The binder, an antibody Fv, covers a surface of helices and adjoining loops on a zinc-ribbon domain-containing protein from Pseudomonas protegens. All structures and effects described here come from computation, not experiment.

Target: MRSNIKAMKNMARARGGDCLSKEYVDSATKLQWQCSIGHTWYAIPHSITQGRWCPECSFLAKCRNEQKRRRYL

Starting design: VH: EVQLLESGPGLVKPSQTLSLTCTVSGGSISSRGVRWSWIRQHPGKGLEWIGYIFYDGNTYYNPSLKSRVAMSVDTSKNQFSLTLSSVTAADTAVYYCARLGRLGPGFDIWGQGTLVTVSS VL: DIQMTQSPSSLSASVGDRVTIACRASQSIYSLLNWYQQKPGKAPKLLIYAASRLQSGVPSRFSGSGSGTDFTLTISSVRPEDFATYFCQQAFNVSFTFGQGTKVDIK

Co-folded model of the target and the binder:
């Protein structure tokens, strides 16, 4: 196991999830990530090291905000 | 608005177990992916992360404290708790509970903190 | 554990000054660094996440920069309410670690 894949797994665990890929190639080659509630997605390591996380959780958060906004309008 | 409040004894004798509870109000502790956390601040020193717990009971602890720490959650009371065994004067600190949200990336809600003093 | 070292330990500034606080990690944490503000007797408050992104409700005079091991928090024009202690925190690995803090006094 390469040291960089272990770093990717450790970084994902800091977000409450995991990195499911077995090998790291470079910061622009997609890996598979898993969030704390089980969503999986493909993203390059650079996106994750810049602080991005699960797009499905981000989408769900935006949907709740739009739902609340519409109730007041 | 989610709010956190720490409770527990302010004075603990050496070798005993420190026990604290955090009450969550204005929201549910049963929020998937949220990590309910304990962080302490030593007098004249920085902050130290103790651990976090998911509402289903999964925990992660600071390795330096792992042998002495236990955390639990009581969803019916909307509370999570910390025990730290075999305390010494080095465990004297202000103890905070804090929320680490599902998306992260930082501790965005904190309790007011409670001072725990370890003294004979 | 990843050690986080802040400098300076304290500083004094006048209202309107540009204030810069440094944070160094003992290994690369990429851009996964948070900044917190703590006023006396209060809990820390998240200011910046992912090195440079402002938390909601934080004034735009606060900014963060850096990646890898060297990071900077800047207050472009310090105000009286910015008197506080500032902490950096690595969010790269569990166990999360914090810098020792930088106290900013307003003259």
């Amino acid at each position: 196991m390469r040291s960089n894949i272990k770093a990717m797994k450790n970084m994902a665990r800091a977000r409450g999830g995991d990195c499911l890929s077995k090998e790291y190639v470079d910061s622009a080659t997609k890996l598979q990530w898993q969030c704390s509630i089980g969503h999986t997605w493909y993203a390059i390591p650079h996106s994750i090291t810049q602080g991005r996380w699960c797009p499905e959780c981000s989408f769900l958060a935006k949907c709740r905000n739009e739902q609340k906004r519409r109730r007041y309008l | 608005e989610v709010q956190l409040l720490e409770s527990g004894p302010g004075l603990v004798k050496p070798s005993q177990t420190l026990s604290l509870t955090c009450t969550v109000s204005g929201g549910s502790i049963s929020s998937r992916g949220v990590r309910w956390s304990w962080i302490r601040q030593h007098p004249g020193k920085g902050l130290e992360w103790i651990g976090y717990i998911f509402y289903d009971g999964n925990t992660y602890y600071n390795p330096s404290l792992k042998s002495r720490v236990a955390m639990s959650v009581d969803t019916s009371k909307n509370q999570f708790s910390l025990t730290l065994s075999s305390v010494t004067a080095a465990d004297t600190a202000v103890y905070y509970c804090a929320r680490l949200g599902r998306l992260g990336p930082g501790f965005d809600i904190w309790g007011q903190g409670t001072l725990v003093t370890v003294s004979s | 554990d990843i050690q986080m070292t802040q400098s300076p330990s304290s500083l004094s500034a006048s209202v309107g000054d540009r204030v810069t606080i440094a944070c160094r990690a003992s290994q690369s944490i990429y851009s996964l660094l948070n900044w917190y503000q703590q006023k006396p007797g209060k809990a820390p408050k998240l200011l910046i996440y992912a090195a440079s992104r402002l938390q909601s409700g934080v004034p735009s005079r606060f900014s963060g920069s850096g990646s890898g091991t060297d990071f900077t928090l800047t207050i472009s024009s310090v105000r009286p309410e910015d008197f506080a202690t500032y902490f950096c925190q690595q969010a790269f690995n569990v166990s999360f670690t914090f810098g020792q803090g930088t106290k900013v006094d307003i003259k």

Numbering is sequential along each chain. Binder residues are marked HC (heavy chain) or LC (light chain), and unmarked residues are the target's. Initially the HC lies against R13 to G16, S36, I37, C57 and S58, while the LC meets M11, R13, A14, T49 and Q50. Each step modifies the incumbent, the best design so far.

The first step is LC S31->R/LC A91->Y. The serine hydrogen-bonds to Q50 and the T49 backbone, and the alanine grazes A14. The predicted affinity exceeds that of the starting design, and both replacements carry forward. LC R31 keeps the T49 bond and rests against Q50 without bonding to it, while LC Y91 packs on R15. HC L103 loses its backbone bond to R15. Laying a ring against the arginine plausibly helps, though this step cannot divide the credit.

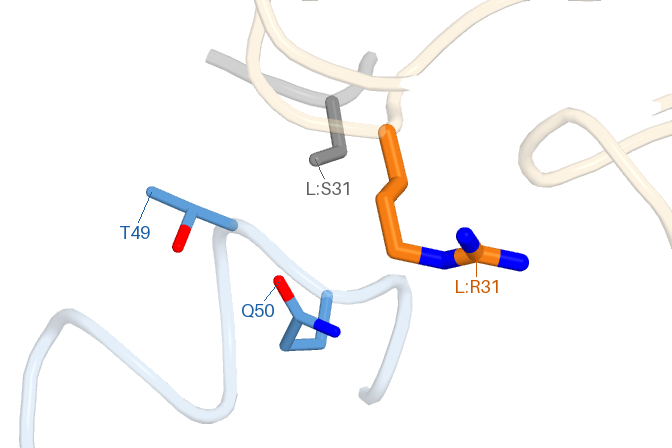
LC S31->R beside T49 and Q50, with the old side chain gray, the new one orange and target residues blue. Only one of the repeated predictions is pictured each time, with dashes for its possible hydrogen bonds; the text counts only contacts that most of the models share.

HC L103->F replaces a CDR-H3 leucine that sits against C57. This binder should bind less avidly than the incumbent. The ring adds L60 and A61, but HC R102 leaves C57 and HC F54 leaves S36, so its bulk may unsettle nearby packing.

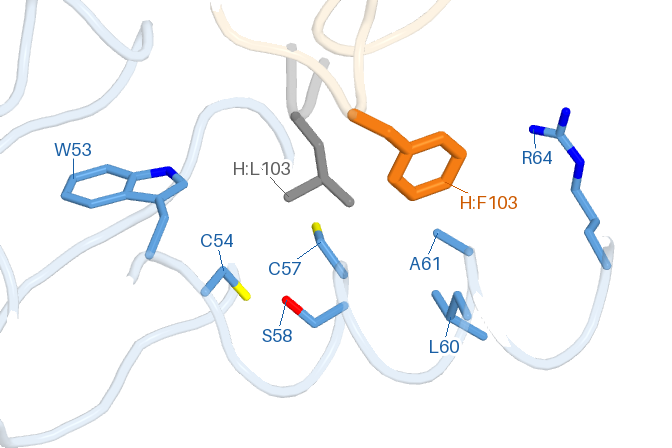
HC L103->F near C57, L60 and A61.

In HC F54->L/LC V94->P, the phenylalanine covers G16 and S36, and the valine R13 and A14. When the pair is introduced, predicted binding improves, making this the incumbent. HC L54 has no lasting contact, whereas LC P94 extends to N10. HC L103 regains its R15 bond, and HC Y52 loses one to the R13 backbone. Proline may brace CDR-L3 against the helix, although neither replacement is tested alone.

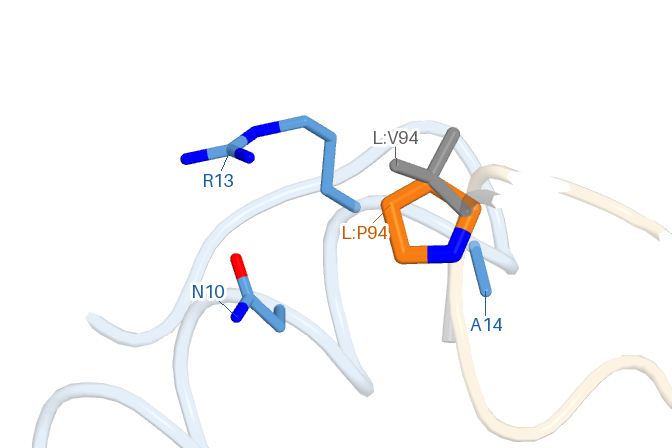
LC V94->P with N10, R13 and A14.

LC Y91->I/LC F92->I exchanges the rings lying on R15 and M11, respectively. The variant is dropped, as it is predicted to bind far worse. LC I92 still meets M11, but LC I91 only skims A14. Losing the cover over R15 is a likely cause.

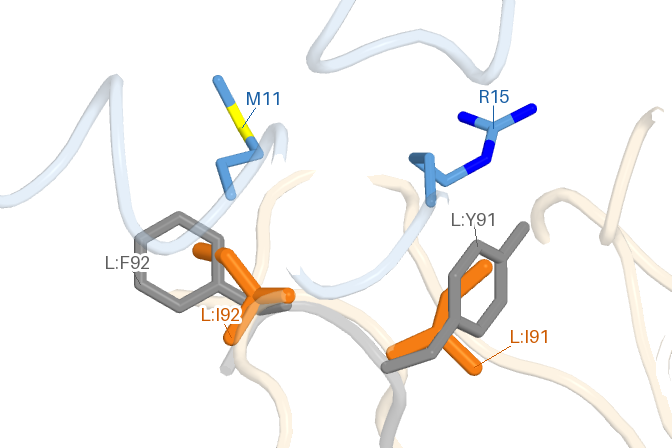
LC Y91->I/LC F92->I beside M11 and R15.

HC G33->R adds a side chain where CDR-H1 just brushes S36 and I37. The computed affinity trails the incumbent's. The arginine reaches I37 and Y72, while HC L103 loses its R15 bond. The loop may need glycine's compactness or backbone freedom to sit properly.

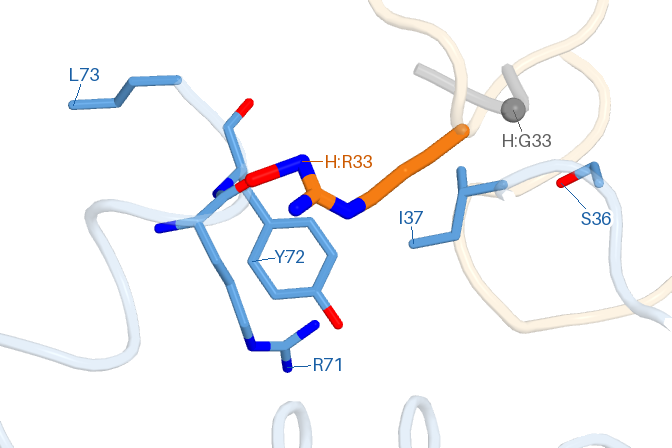
HC G33->R near S36, I37 and Y72.

HC G33->V/HC L103->I alters that glycine along with the leucine, which packs on C57 and S58 and bonds to R15 through its backbone. The binder should bind far less avidly than the incumbent. HC V33 takes up I37 as HC R102 loses it, and HC I103 trades C57 and R15 for A61. Either branched side chain could be crowding its loop.

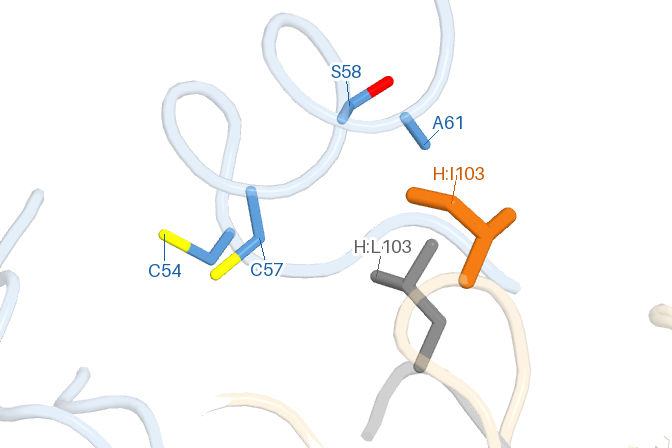
HC L103->I among C57, S58 and A61.

HC G33->Y/LC F96->Y combines the glycine near I37 with a ring resting on A14. With these replacements, predicted binding declines steeply. HC Y33 packs on I37, Y72 and L73, and the tyrosines bond to the Y72 and A14 backbones, respectively. Yet HC R102 loses I37 and HC L103 its R15 bond, again suggesting that bulk at HC 33 disturbs CDR-H3.

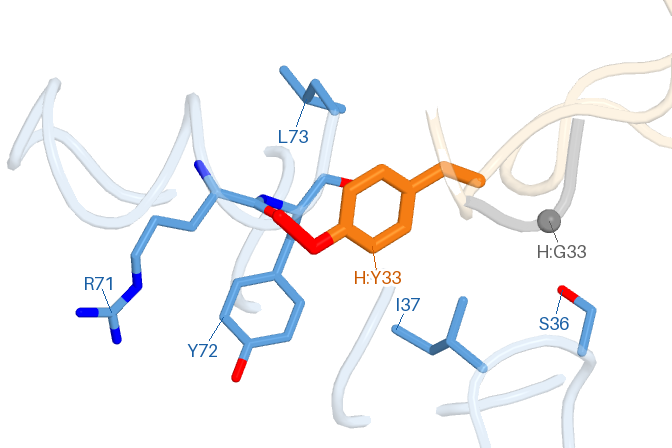
HC G33->Y with I37, Y72 and L73.

HC R32->L replaces an arginine lying against I37. This variant is predicted to bind worse and is set aside. Leucine scarcely reaches I37, so arginine's length probably matters more than added hydrophobicity.

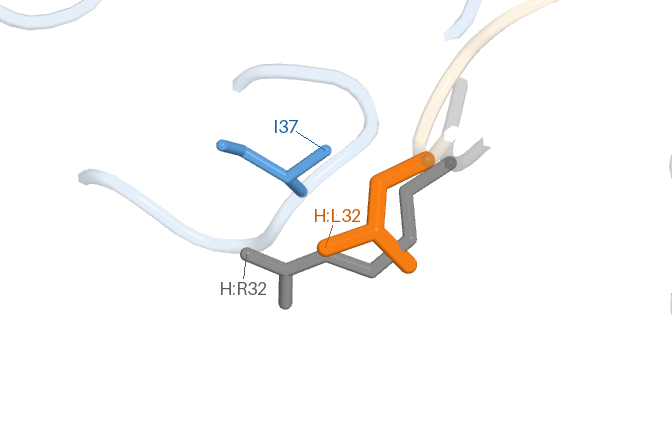
HC R32->L next to I37.

HC R102->P concerns an arginine that packs on I37 and C57, close to the similarly charged R64. The predicted affinity surpasses the incumbent's, and the replacement is kept. Proline retains I37, HC G33 gains a backbone bond to S36, and HC L103 spreads onto L60 and A61 while giving up its R15 bond. Relief of charge repulsion and a stiffer CDR-H3 are both plausible reasons.

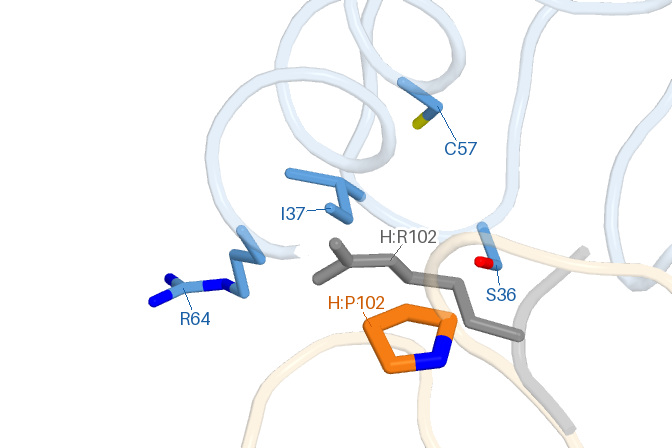
HC R102->P with S36, I37, C57 and R64.

LC Y91->Q/LC F92->M puts flexible side chains in place of the rings on R15 and M11. This binder is expected to bind much less avidly than the incumbent. Its placement is too uncertain to describe contacts, though the result fits a need for at least one of these rings.

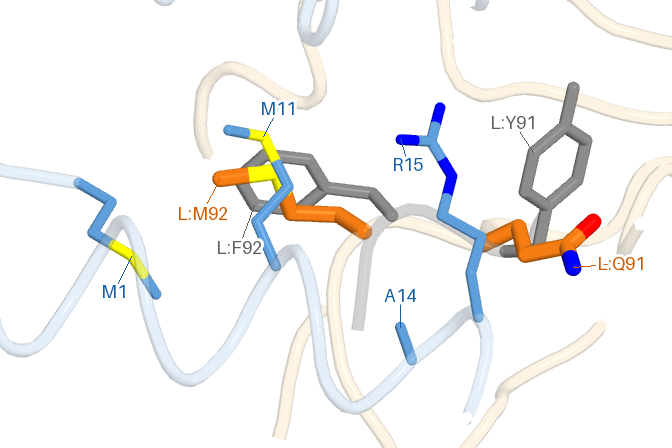
LC Y91->Q/LC F92->M near M11, A14 and R15.

In HC R35->G/LC S56->Q, the arginine bonds to the A14 and R15 backbones and packs on R15 and G16, while the serine touches N65. When both go in, modelled binding falls sharply. HC G35 makes no stable contact, and LC Q56 only brushes N65 and R69. HC P102 also loses I37, and HC L103 loses L60. The likelier cause is removing an arginine well suited to bonding with backbone carbonyls.

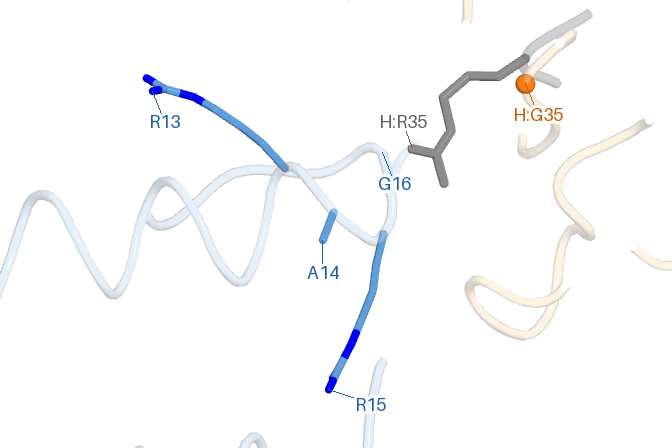
HC R35->G opposite A14, R15 and G16.

HC L103->F/LC S56->T changes the leucine now on C57, L60 and A61 and the serine on N65. The variant shows no clear predicted gain or loss, so the incumbent stays. The ring keeps leucine's partners and adds I37, while LC T56 lets go of N65. Phenylalanine may fit more easily beside HC P102, or the two effects may cancel.

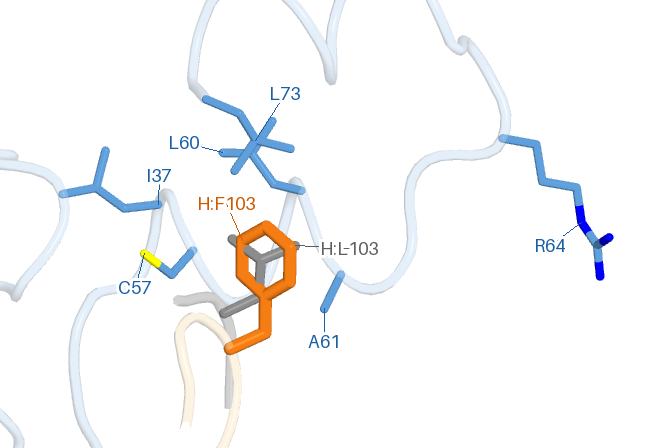
HC L103->F among I37, C57, L60 and A61.

LC Y91->S changes only the tyrosine on R15. The predicted affinity falls far short of the incumbent's. Serine hardly reaches A14, the binder shifts, and HC L103 leaves L60 and A61 despite regaining its R15 bond. This isolates the tyrosine's importance and suggests that it helps position the whole Fv.

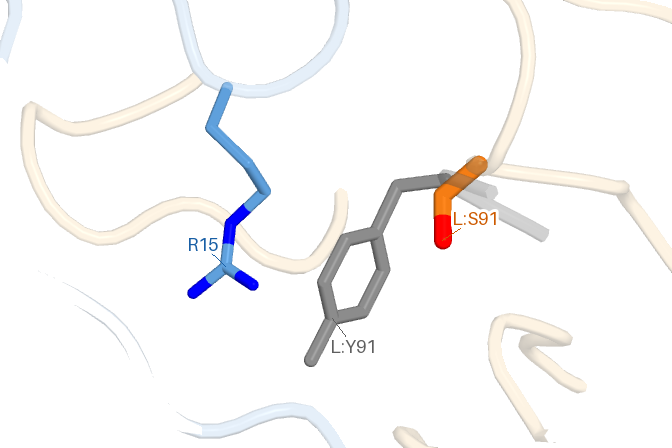
LC Y91->S beside R15.

HC P105->Y/LC A50->D involves a proline grazing R15 and an alanine grazing Q50 and G51. The binder should bind far less avidly than the incumbent. HC Y105 gets no better hold on R15, LC D50 presses on G51, and HC L103 slips from L60 and A61 to S58. Reshaping CDR-H3 or burying an unpaired charge could be responsible.

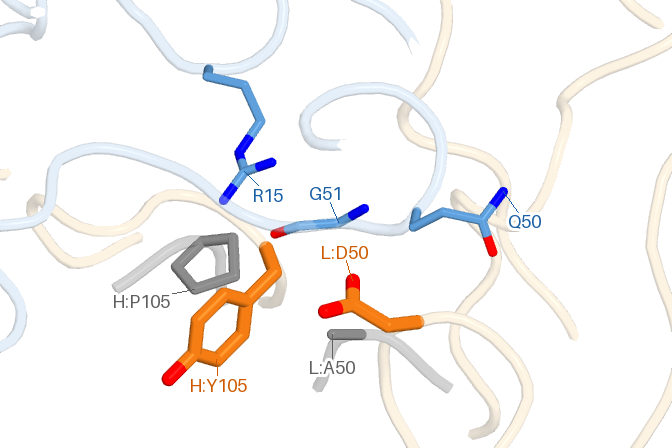
HC P105->Y/LC A50->D near R15, Q50 and G51.

HC R32->S/HC L103->F alters the arginine on I37 and the leucine on C57, L60 and A61. Once these are introduced, predicted binding drops steeply. No reliable binding geometry emerges, so contacts cannot explain the loss, but the earlier cost of shortening HC R32 makes the serine a suspect.

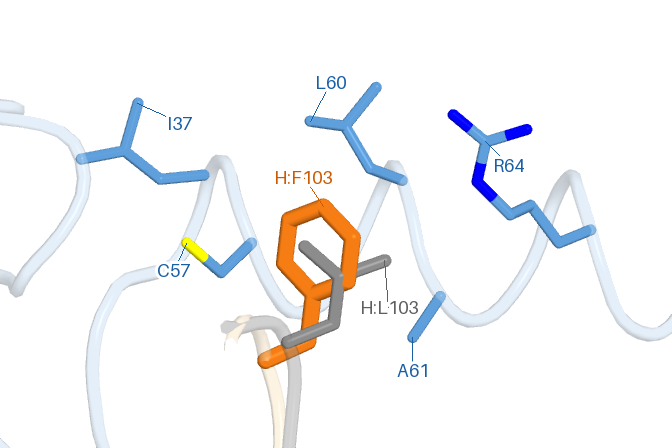
HC L103->F near I37, C57, L60 and A61, with the variant laid onto the earlier design's pose.

HC Y52->N/LC Y91->H replaces a tyrosine now skimming R13 and the tyrosine on R15. The variant is rejected, with far worse predicted binding. HC N52 holds no contact, LC H91 packs on A14 instead of R15, and HC L103 loses L60. Histidine's smaller ring apparently cannot cover R15, though the HC replacement may contribute.

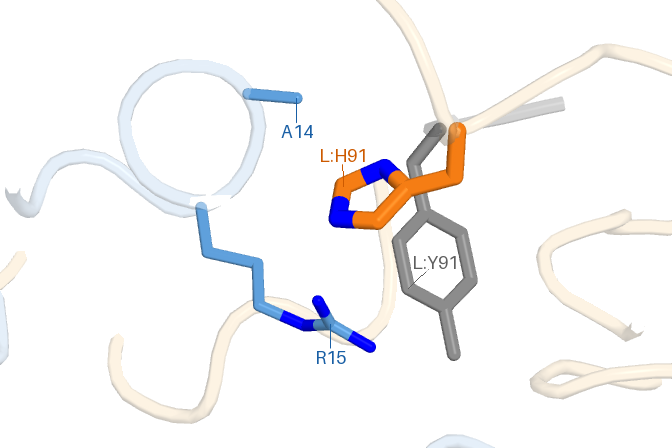
LC Y91->H with A14 and R15.

The best design overall carries HC F54->L/HC R102->P/LC S31->R/LC A91->Y/LC V94->P. Its interface is modelled with confidence, and it is predicted to bind far better than the starting design.

Final design: VH: EVQLLESGPGLVKPSQTLSLTCTVSGGSISSRGVRWSWIRQHPGKGLEWIGYILYDGNTYYNPSLKSRVAMSVDTSKNQFSLTLSSVTAADTAVYYCARLGPLGPGFDIWGQGTLVTVSS VL: DIQMTQSPSSLSASVGDRVTIACRASQSIYRLLNWYQQKPGKAPKLLIYAASRLQSGVPSRFSGSGSGTDFTLTISSVRPEDFATYFCQQYFNPSFTFGQGTKVDIK

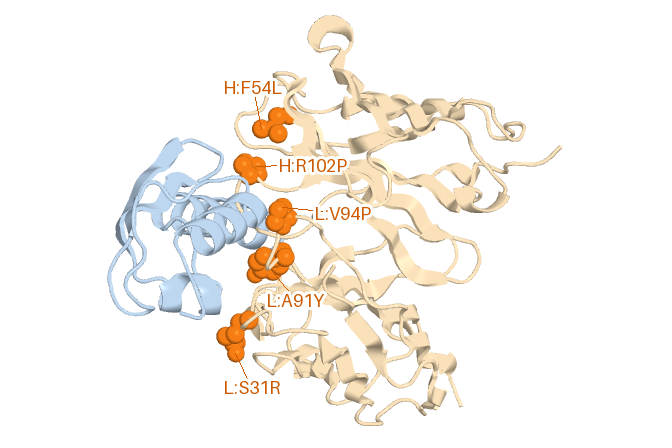
The final complex, with the target pale blue, the binder pale orange and side chains that differ from the start as orange spheres.

The predictions favor a close grip on the target's N10 to G16 stretch: tyrosine at LC 91 over R15, arginine at HC 35 bonding to the backbone, and nonpolar packing from LC F92, LC P94 and LC F96. Only the tyrosine is tested in isolation. Around S36 and I37 they favor a long arginine at HC 32, glycine at HC 33 and an uncharged proline at HC 102, with leucine at HC 103 lying on C57, L60 and A61. LC Y30, LC R31 and LC L32 complete the interface at T49.

They disfavor smaller residues at LC 91, shortening HC R32 or HC R35, adding a side chain at HC 33 and, probably, positive charge near R64. Extra contacts from a bulkier residue bring no predicted benefit here when they displace existing CDR-H3 contacts.